Target, a putative NAD(P)H nitroreductase from Actinomycetes: MDVMTAVLTRRSEHVLHAPAPDDAEFTYLLRGASLAPDHGRLRPWRWILLRSEERAELGLSIAAETDAGAAETERLRNKYQRAPLSAALVFAPREHPVPEWEQLAAASCMAHSLMLLLHARDYGSIWRTGRLATSSAVGEFLGLRGSERLLGILDIGTPDAASGRSRRVPDDVSGNITRFKVPGDRAPGPAPAGSQGGR

Starting minibinder, 85 residues: MLSLNKIISKVDEELDKLNLDVDFFFLNFENFKPGDEIEITYDDYYDGDIEYIVTLKVIYKPSKNDSVESLKVKITIRKRTEEDR

Structure prediction before any mutation:
């Protein structure tokens, strides 16, 4: 799959089935994704792979934090174990002259590259954030340390048979682009001194 | 003021009533306070090759008690059209 096709056909996949990549294939694709821009080559990220019933604790941690009733607790217990693989993306900033915002950018570029590589291998994925990323109980369950933050969880698997395959139609982005102008050549200044009325 | 987790939990509850499995960015609610409203569109939602726009609107009504009943949540789903592009 060429890169243009990958970018135009990849979409968040809400229904994911087995198979998912095994640990060896995930590692292989992650090595490729690690080539994404990363000032200082810090790799300020790590992945935690969850494949089984331990994922019930993701929802249970949220339920406990929100004092959820029994029905909501059961819903949450099941919510985050639908896909065959849940890959938790941990932002692990380094103490380094490279500022943290650049390190976050590096982790984000790596994660998006991984999603494209997964798509090229006929896997689907969706990057979940929301309550997972904000919950301190989820962070404790995953063993986050110090300044680490959960950027989200990628659900990974085989896209549902009903998933679309056509190229997406991008929005018009011309309004997001300007050509730089040297000062004095920019948009016209104040209106020139007008003529003094019609005489 | 309601905690970020309680606001997001209420939003997630409403999404579940519609069987919608989408996540909205939590940073949009980080400074969300009584009197505020937020409208957010999730554009990466497909049924086959048909793209849908899911719009979330949350209104935080002024209140003396910090209760989830102060939140009004409205979710709409519509097919994306050429006019949206």
């Amino acid at each position: 799959m060429d890169v243009m096709t990958a970018v135009l056909t990849r979409r968040s996949e809400h229904v994911l089935h087995a198979p998912a990549p095994d640990d060896a294939e995930f590692t292989y694709l992650l090595r490729g994704a690690s080539l994404a821009p990363d000032h200082g080559r810090l790799r300020p990220w790590r992945w935690i792979l969850l494949r089984s019933e331990e994922r019930a604790e993701l929802g249970l941690s949220i339920a406990a934090e929100t004092d959820a009733g029994a029905a909501e607790t059961e819903r949450l217990r099941n919510k985050y174990q639908r896909a065959p693989l849940s890959a938790a993306l941990v932002f692990a900033p380094r103490e380094h002259p490279v500022p943290e915002w650049e390190q976050l950018a590096a982790a984000s570029c790596m994660a998006h590259s991984l999603m494209l590589l997964l798509h090229a291998r006929d896997y689907g994925s969706i990057w979940r954030t929301g309550r997972l990323a904000t919950s301190s109980a989820v962070g404790e369950f995953l063993g986050l340390r110090g300044s680490e933050r959960l950027l989200g969880i990628l659900d990974i698997g085989t896209p549902d048979a009903a998933s679309g395959r056509s190229r997406r139609v991008p929005d018009d982005v011309s309004g997001n682009i300007t050509r730089f102008k040297v000062p004095g050549d920019r948009a016209p200044g104040p209106a020139p001194a007008g003529s003094q009325g019609g005489r | 003021m309601l905690s970020l987790n309680k606001i997001i939990s209420k939003v997630d509850e409403e999404l579940d009533k519609l069987n919608l499995d989408v996540d909205f960015f939590f940073l949009n609610f980080e400074n969300f306070k009584p009197g505020d409203e937020i409208e957010i569109t999730y554009d990466d939602y497909y049924d086959g090759d048909i793209e849908y726009i899911v719009t979330l609107k949350v209104i935080y009504k002024p209140s003396k008690n910090d209760s989830v009943e102060s939140l009004k949540v409205k979710i709409t789903i519509r097919k994306r059209t050429e006019e949206d592009r």

The site was rich in arginine. The binder's first helix lay against target Arg75, Lys79 and Arg131, while its loop around Tyr46 met target Arg11 and the stretch from Gly164 to Arg168. Every structure and outcome here is a computational estimate, with nothing measured.

## Mutant 1: D16E, R80E, R85V

Predicted affinity fell far below that of the starting design, the initial running best. Binder Asp16 had formed salt bridges with target Arg75 and Lys79, Arg80 had paired with target Asp171, and Arg85 had rested on target Val169. The mutant had no reliable pose. Placing a glutamate opposite Asp171 may have turned attraction into repulsion.

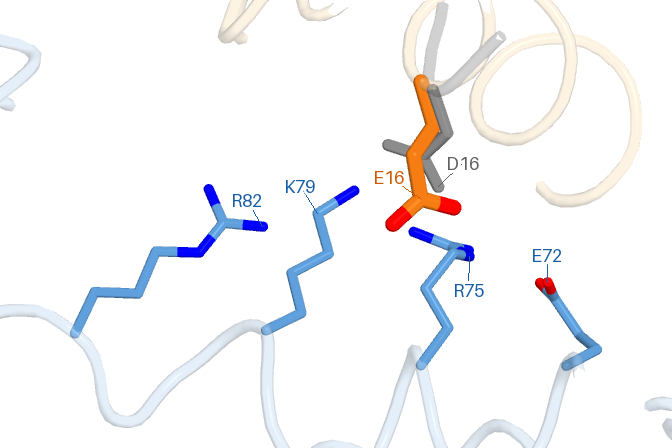
D16E overlaid on the earlier pose near target Arg75 and Lys79, with the old side chain gray, the new orange and target residues blue. These views use one predicted model apiece and draw its polar contacts as dashes; some don't hold up in repeat predictions, and the text doesn't count them.

## Mutant 2: D21E, D44N, R80F

Computed binding was much weaker, with no dependable placement. Binder Asp21 had paired with target Arg82 and Arg128, Asp44 with Arg168, and Arg80 with Asp171. Lengthening the first side chain and neutralizing the others plausibly disrupted this charge matching.

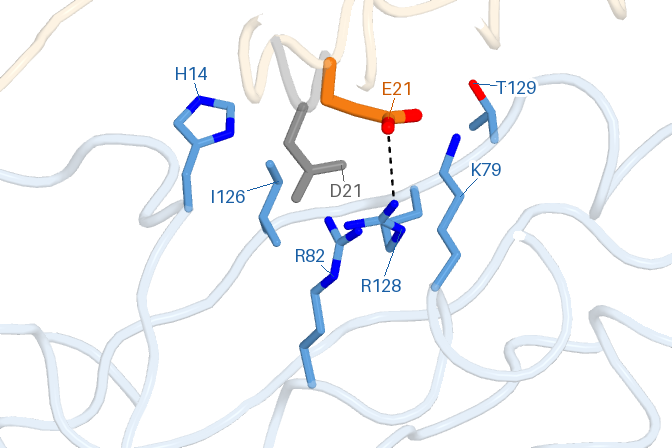
D21E beside target His14, Arg82 and Arg128.

## Mutant 3: N28D, I40G

With these mutations, the running best was predicted to remain by far the better binder. Neither loop residue Asn28 nor strand residue Ile40 had steadily touched the target, so contacts did not explain why the mutant lacked a credible pose.

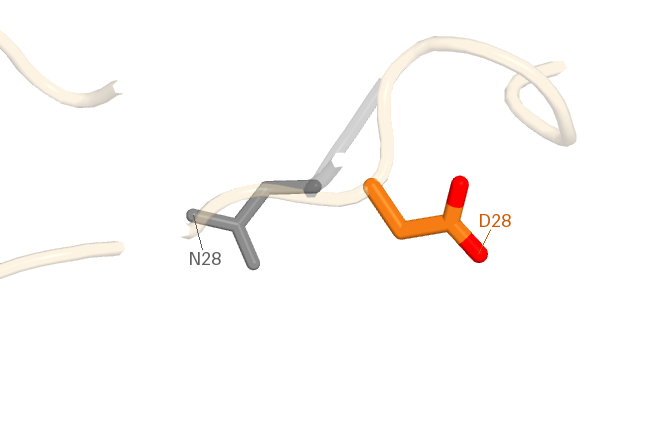
N28D overlaid on the earlier pose, with no target residue close enough to draw.

## Mutant 4: Y46H, D49Q

This pair was predicted to be highly detrimental to binding, leaving the pose uncertain. Binder Tyr46 had packed against target Arg11 and Arg168. Asp49 had paired with Arg11 and hydrogen-bonded to Ser166 and the backbone of Arg165 and Ser166. A smaller ring and a longer, neutral side chain may have fitted this region poorly.

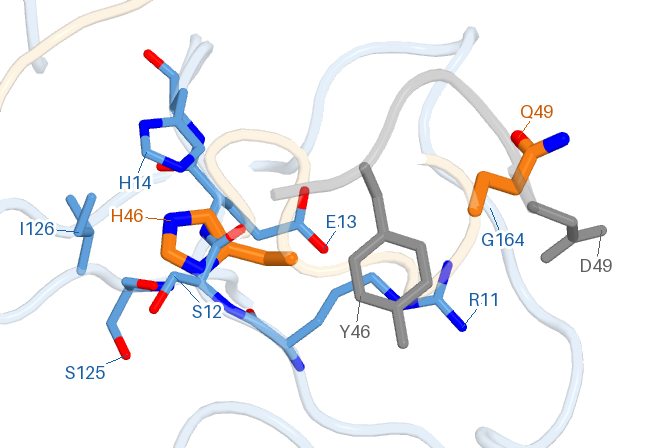
D49Q and Y46H overlaid on the earlier pose near target Arg11, His14 and Gly164.

## Mutant 5: N5A, D23E, D49S

Applied to the running best, these mutations strongly disfavored modelled binding, and no trustworthy pose emerged. Binder Asn5 had hydrogen-bonded to target Thr134, which an alanine side chain cannot do, and Asp23 to the backbone of Thr129. Position 49 again lost its carboxylate, a possible shared cause with mutant 4.

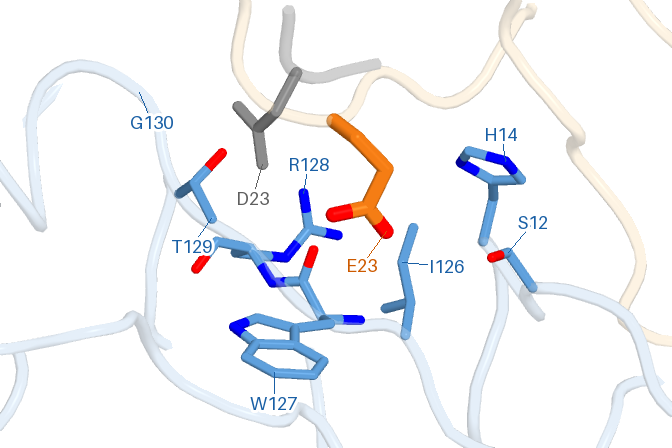
D23E overlaid on the earlier pose near target Arg128 and Thr129.

## Mutant 6: D23E, D44N

Predicted affinity diminished relative to the running best. Binder Glu23 only grazed target Trp127 and Thr129, losing the backbone hydrogen bond. Asn44 merely brushed target Arg168, without aspartate's salt bridge or its hydrogen bond to Ser12. Elsewhere, more salt bridges broke than formed. The decline was milder than in mutants 2 and 5, suggesting that their other mutations had contributed.

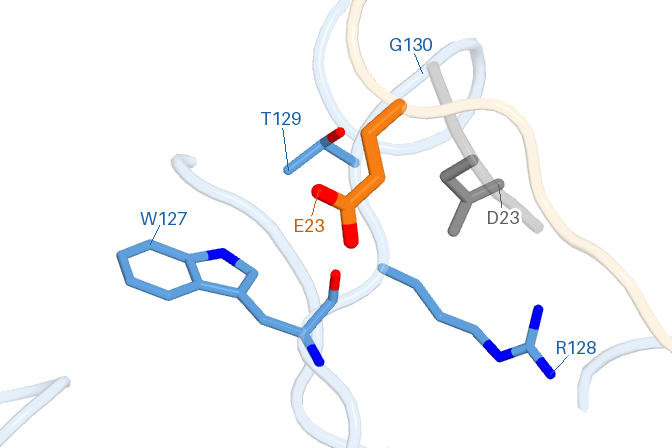
D23E beside target Trp127, Arg128 and Thr129.

## Mutant 7: E13Q, D47K

Computed binding was tighter, and this became the running best. On the binder's helix, Gln13 lightly touched target Glu72 and Arg75, where glutamate had made no lasting contact. Loop position 47 stayed clear of the target. Removing a negative charge near Glu72 may have helped, as may the easing of repulsion between binder Asp43 and target Asp171, although some salt bridges were lost.

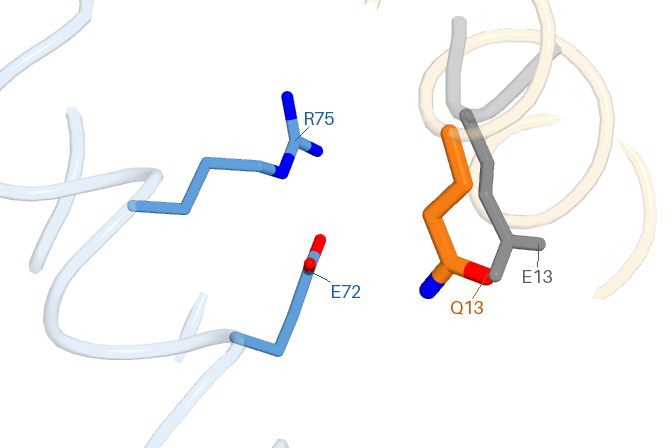
E13Q beside target Glu72 and Arg75.

## Mutant 8: I8G, R85M

The running best was expected to bind far better than this mutant, which had no convincing pose. Binder Ile8 had packed on target Arg131, while Arg85 had packed on Val169 and hydrogen-bonded to its backbone. Glycine removes packing surface and tends to loosen helices, and methionine lacks arginine's hydrogen-bond donors.

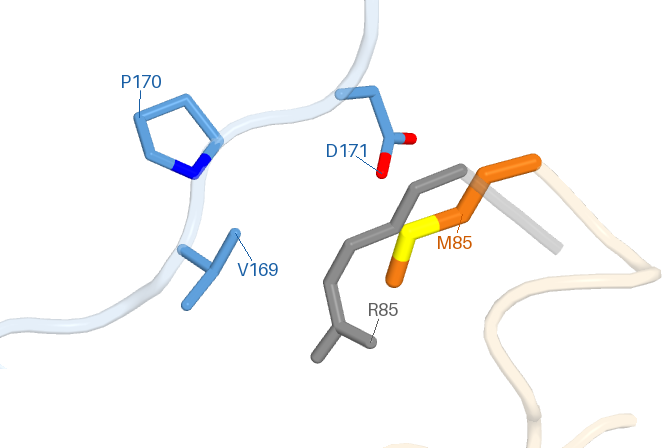
R85M overlaid on the earlier pose near target Val169, Pro170 and Asp171.

## Mutant 9: N19Y, F24D

These loop mutations were predicted to benefit binding, and both were kept. Binder Asn19 had lacked a steady partner, whereas Tyr19 packed on target Val15 and Arg82. Phe24 had skimmed target Gly130, whereas Asp24 formed a salt bridge with Arg199. The pose shifted, and binder Gln13 gained a hydrogen bond to Glu72. Either the new packing or the new charge pair could have helped.

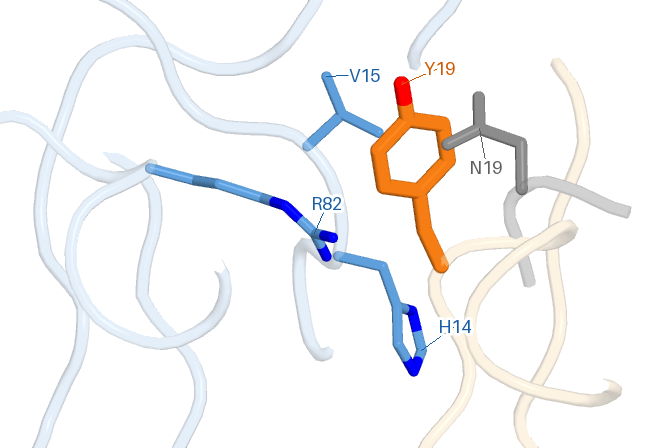
N19Y beside target His14, Val15 and Arg82, with the old binder overlaid on the new pose.

## Mutant 10: I40G, I50D

Applied to the running best, this pair favored modelled binding and was carried forward. Neither position held a steady target contact before or after, so any effect was probably indirect. Binder Asp12 and Asp16 gained packing on target Arg75, while Asp44 lost its salt bridge to Arg168. I40G was tolerated here, so mutant 3's decline may have reflected N28D or the earlier background.

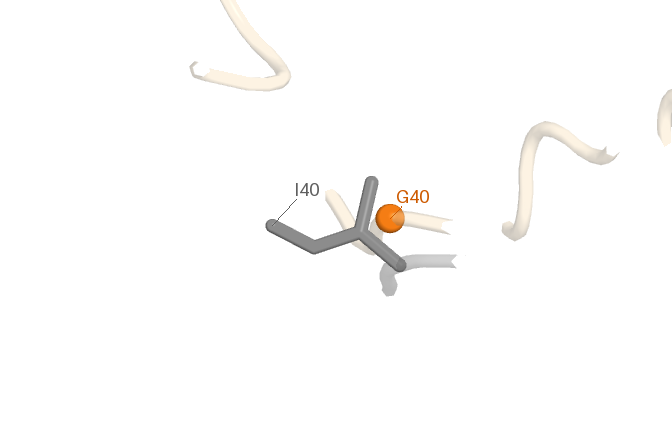
I40G, with no target residue close enough to draw.

## Mutant 11: D43S, S70N, V73I

Predicted affinity improved, making this the running best. None of these positions in the binder's strands and loop steadily touched the target, before or after. Elsewhere, binder Tyr45 gained packing on target Arg11 and Arg168, and Tyr19 a backbone hydrogen bond to His14, while some packing on Arg75 was lost. The contacts did not show which mutation was responsible.

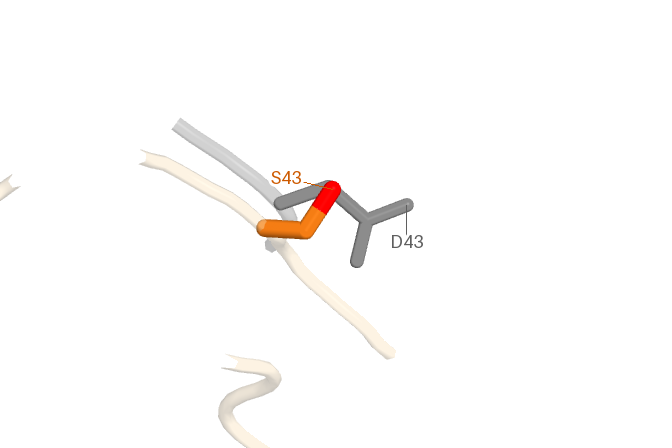
D43S, with no target residue close enough to draw.

## Mutant 12: N5S, Y45Q

Computed binding was far weaker, and the pose was unresolved. Binder Asn5 had rested on target Thr66. Tyr45 had packed against Arg11 and Arg168 and hydrogen-bonded to the backbone of Val169. Aromatic rings offer arginine a broad surface, which glutamine probably could not replace.

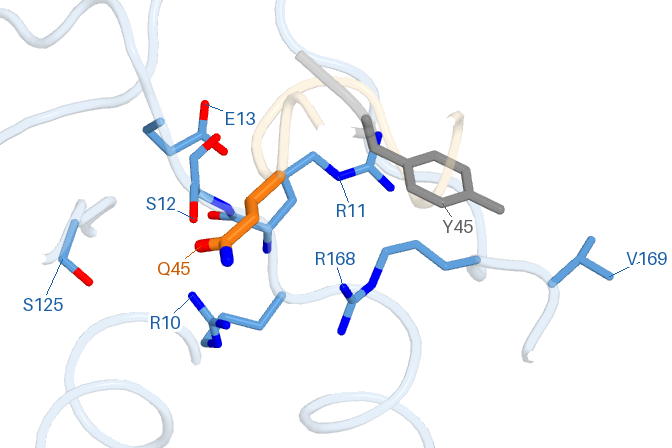
Y45Q overlaid on the earlier pose near target Arg11, Arg168 and Val169.

## Mutant 13: Q13M, D49N

The running best was predicted to outperform this mutant by a wide margin, and no reliable pose was found. Methionine could not reproduce binder Gln13's hydrogen bond to target Glu72. Asparagine kept Asp49's size but traded an acceptor oxygen for a donor, perhaps a poor match for the backbone NH groups of target Arg165 and Ser166.

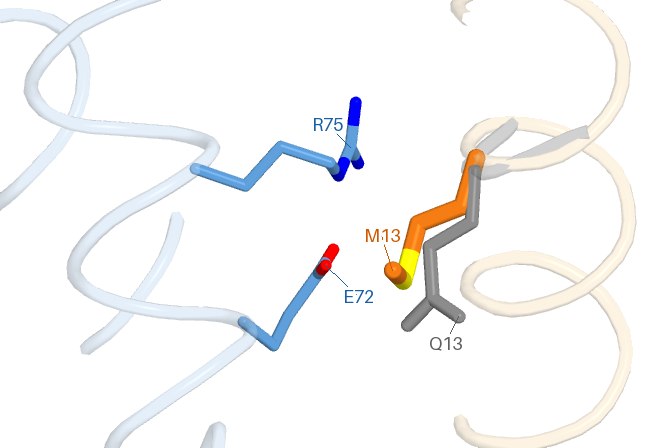
Q13M overlaid on the earlier pose near target Glu72 and Arg75.

## Mutant 14: Y19F, V22R, D49K

This combination was predicted to be severely detrimental to binding, with no dependable placement. Phenylalanine could in principle preserve binder Tyr19's packing on target Val15 and its backbone bond to His14. Likelier culprits were the positive charges, introduced where Val22 had grazed target Arg131 and where Asp49 had bonded to Arg165 and Ser166.

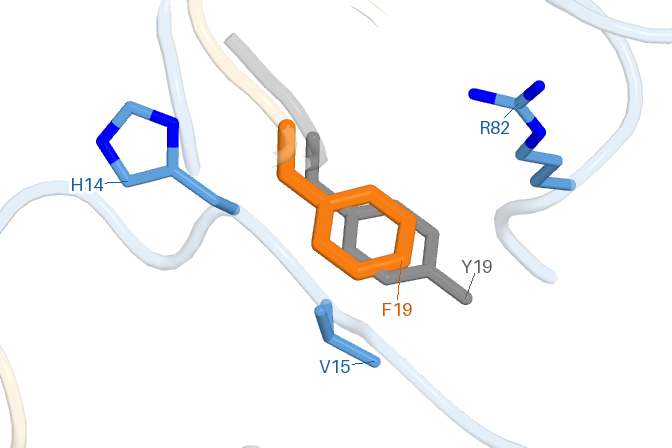
Y19F overlaid on the earlier pose near target His14, Val15 and Arg82.

## Mutant 15: D12M, Y45K

Applied to the running best, these mutations heavily disfavored modelled binding and left no credible pose. Binder Asp12 had formed salt bridges with target Arg75, Lys79 and Arg131, which methionine cannot do. Lysine removed Tyr45's ring and probably brought a positive charge near target Arg11 and Arg168.

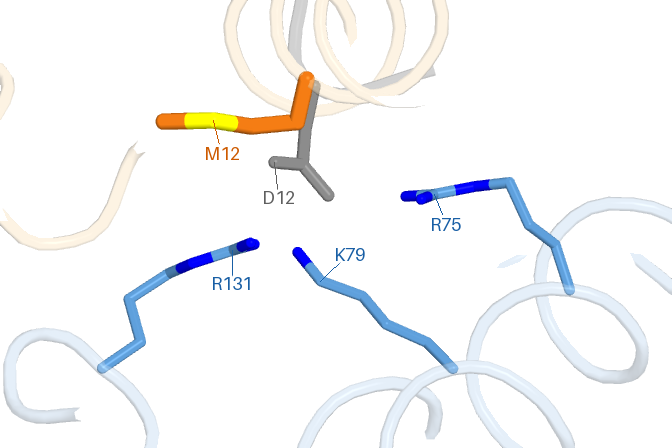
D12M overlaid on the earlier pose near target Arg75, Lys79 and Arg131.

## What the target wants

The best design was mutant 11, carrying E13Q, N19Y, F24D, I40G, D43S, D47K, I50D, S70N and V73I. It had a confidently modelled interface and was predicted to bind far better than the start.

Final sequence: MLSLNKIISKVDQELDKLYLDVDDFFLNFENFKPGDEIEGTYSDYYKGDDEYIVTLKVIYKPSKNDSVENLKIKITIRKRTEEDR

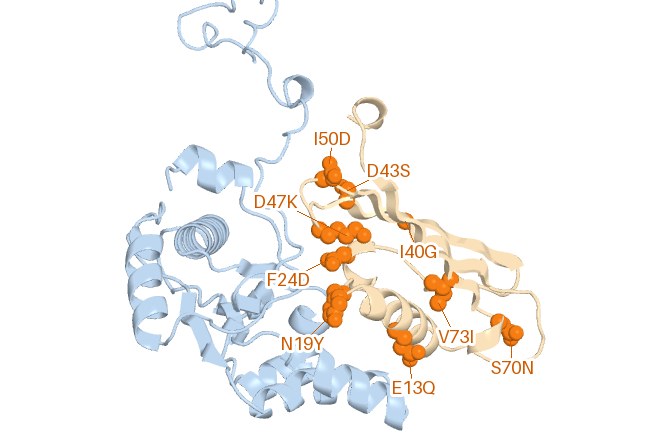
The final complex, with the target pale blue, the binder pale orange and side chains that differ from the start as orange spheres.

The predictions favored acidic binder residues facing the target's basic patch: Asp12, Asp16, Asp21 and Asp23 against Arg75, Lys79, Arg82 and Arg131. They also favored a neutral, polar Gln13 beside target Glu72, and aromatic packing from Tyr19 on Val15, Tyr45 on Arg11 and Arg168, and Tyr42 and Tyr46 on His14. Binder Asp49 suited the target's Arg165–Ser166 backbone, while Arg80 complemented Asp171 and Arg85 rested on Val169.

Every mutant that replaced Tyr45, Asp49, Arg80 or Arg85 fared far worse in the predictions, which also argued against shrinking Ile8, neutralizing Asp12 or pointing positive charges at the target's arginines. Since mutations always came in groups, each of these preferences remains an inference.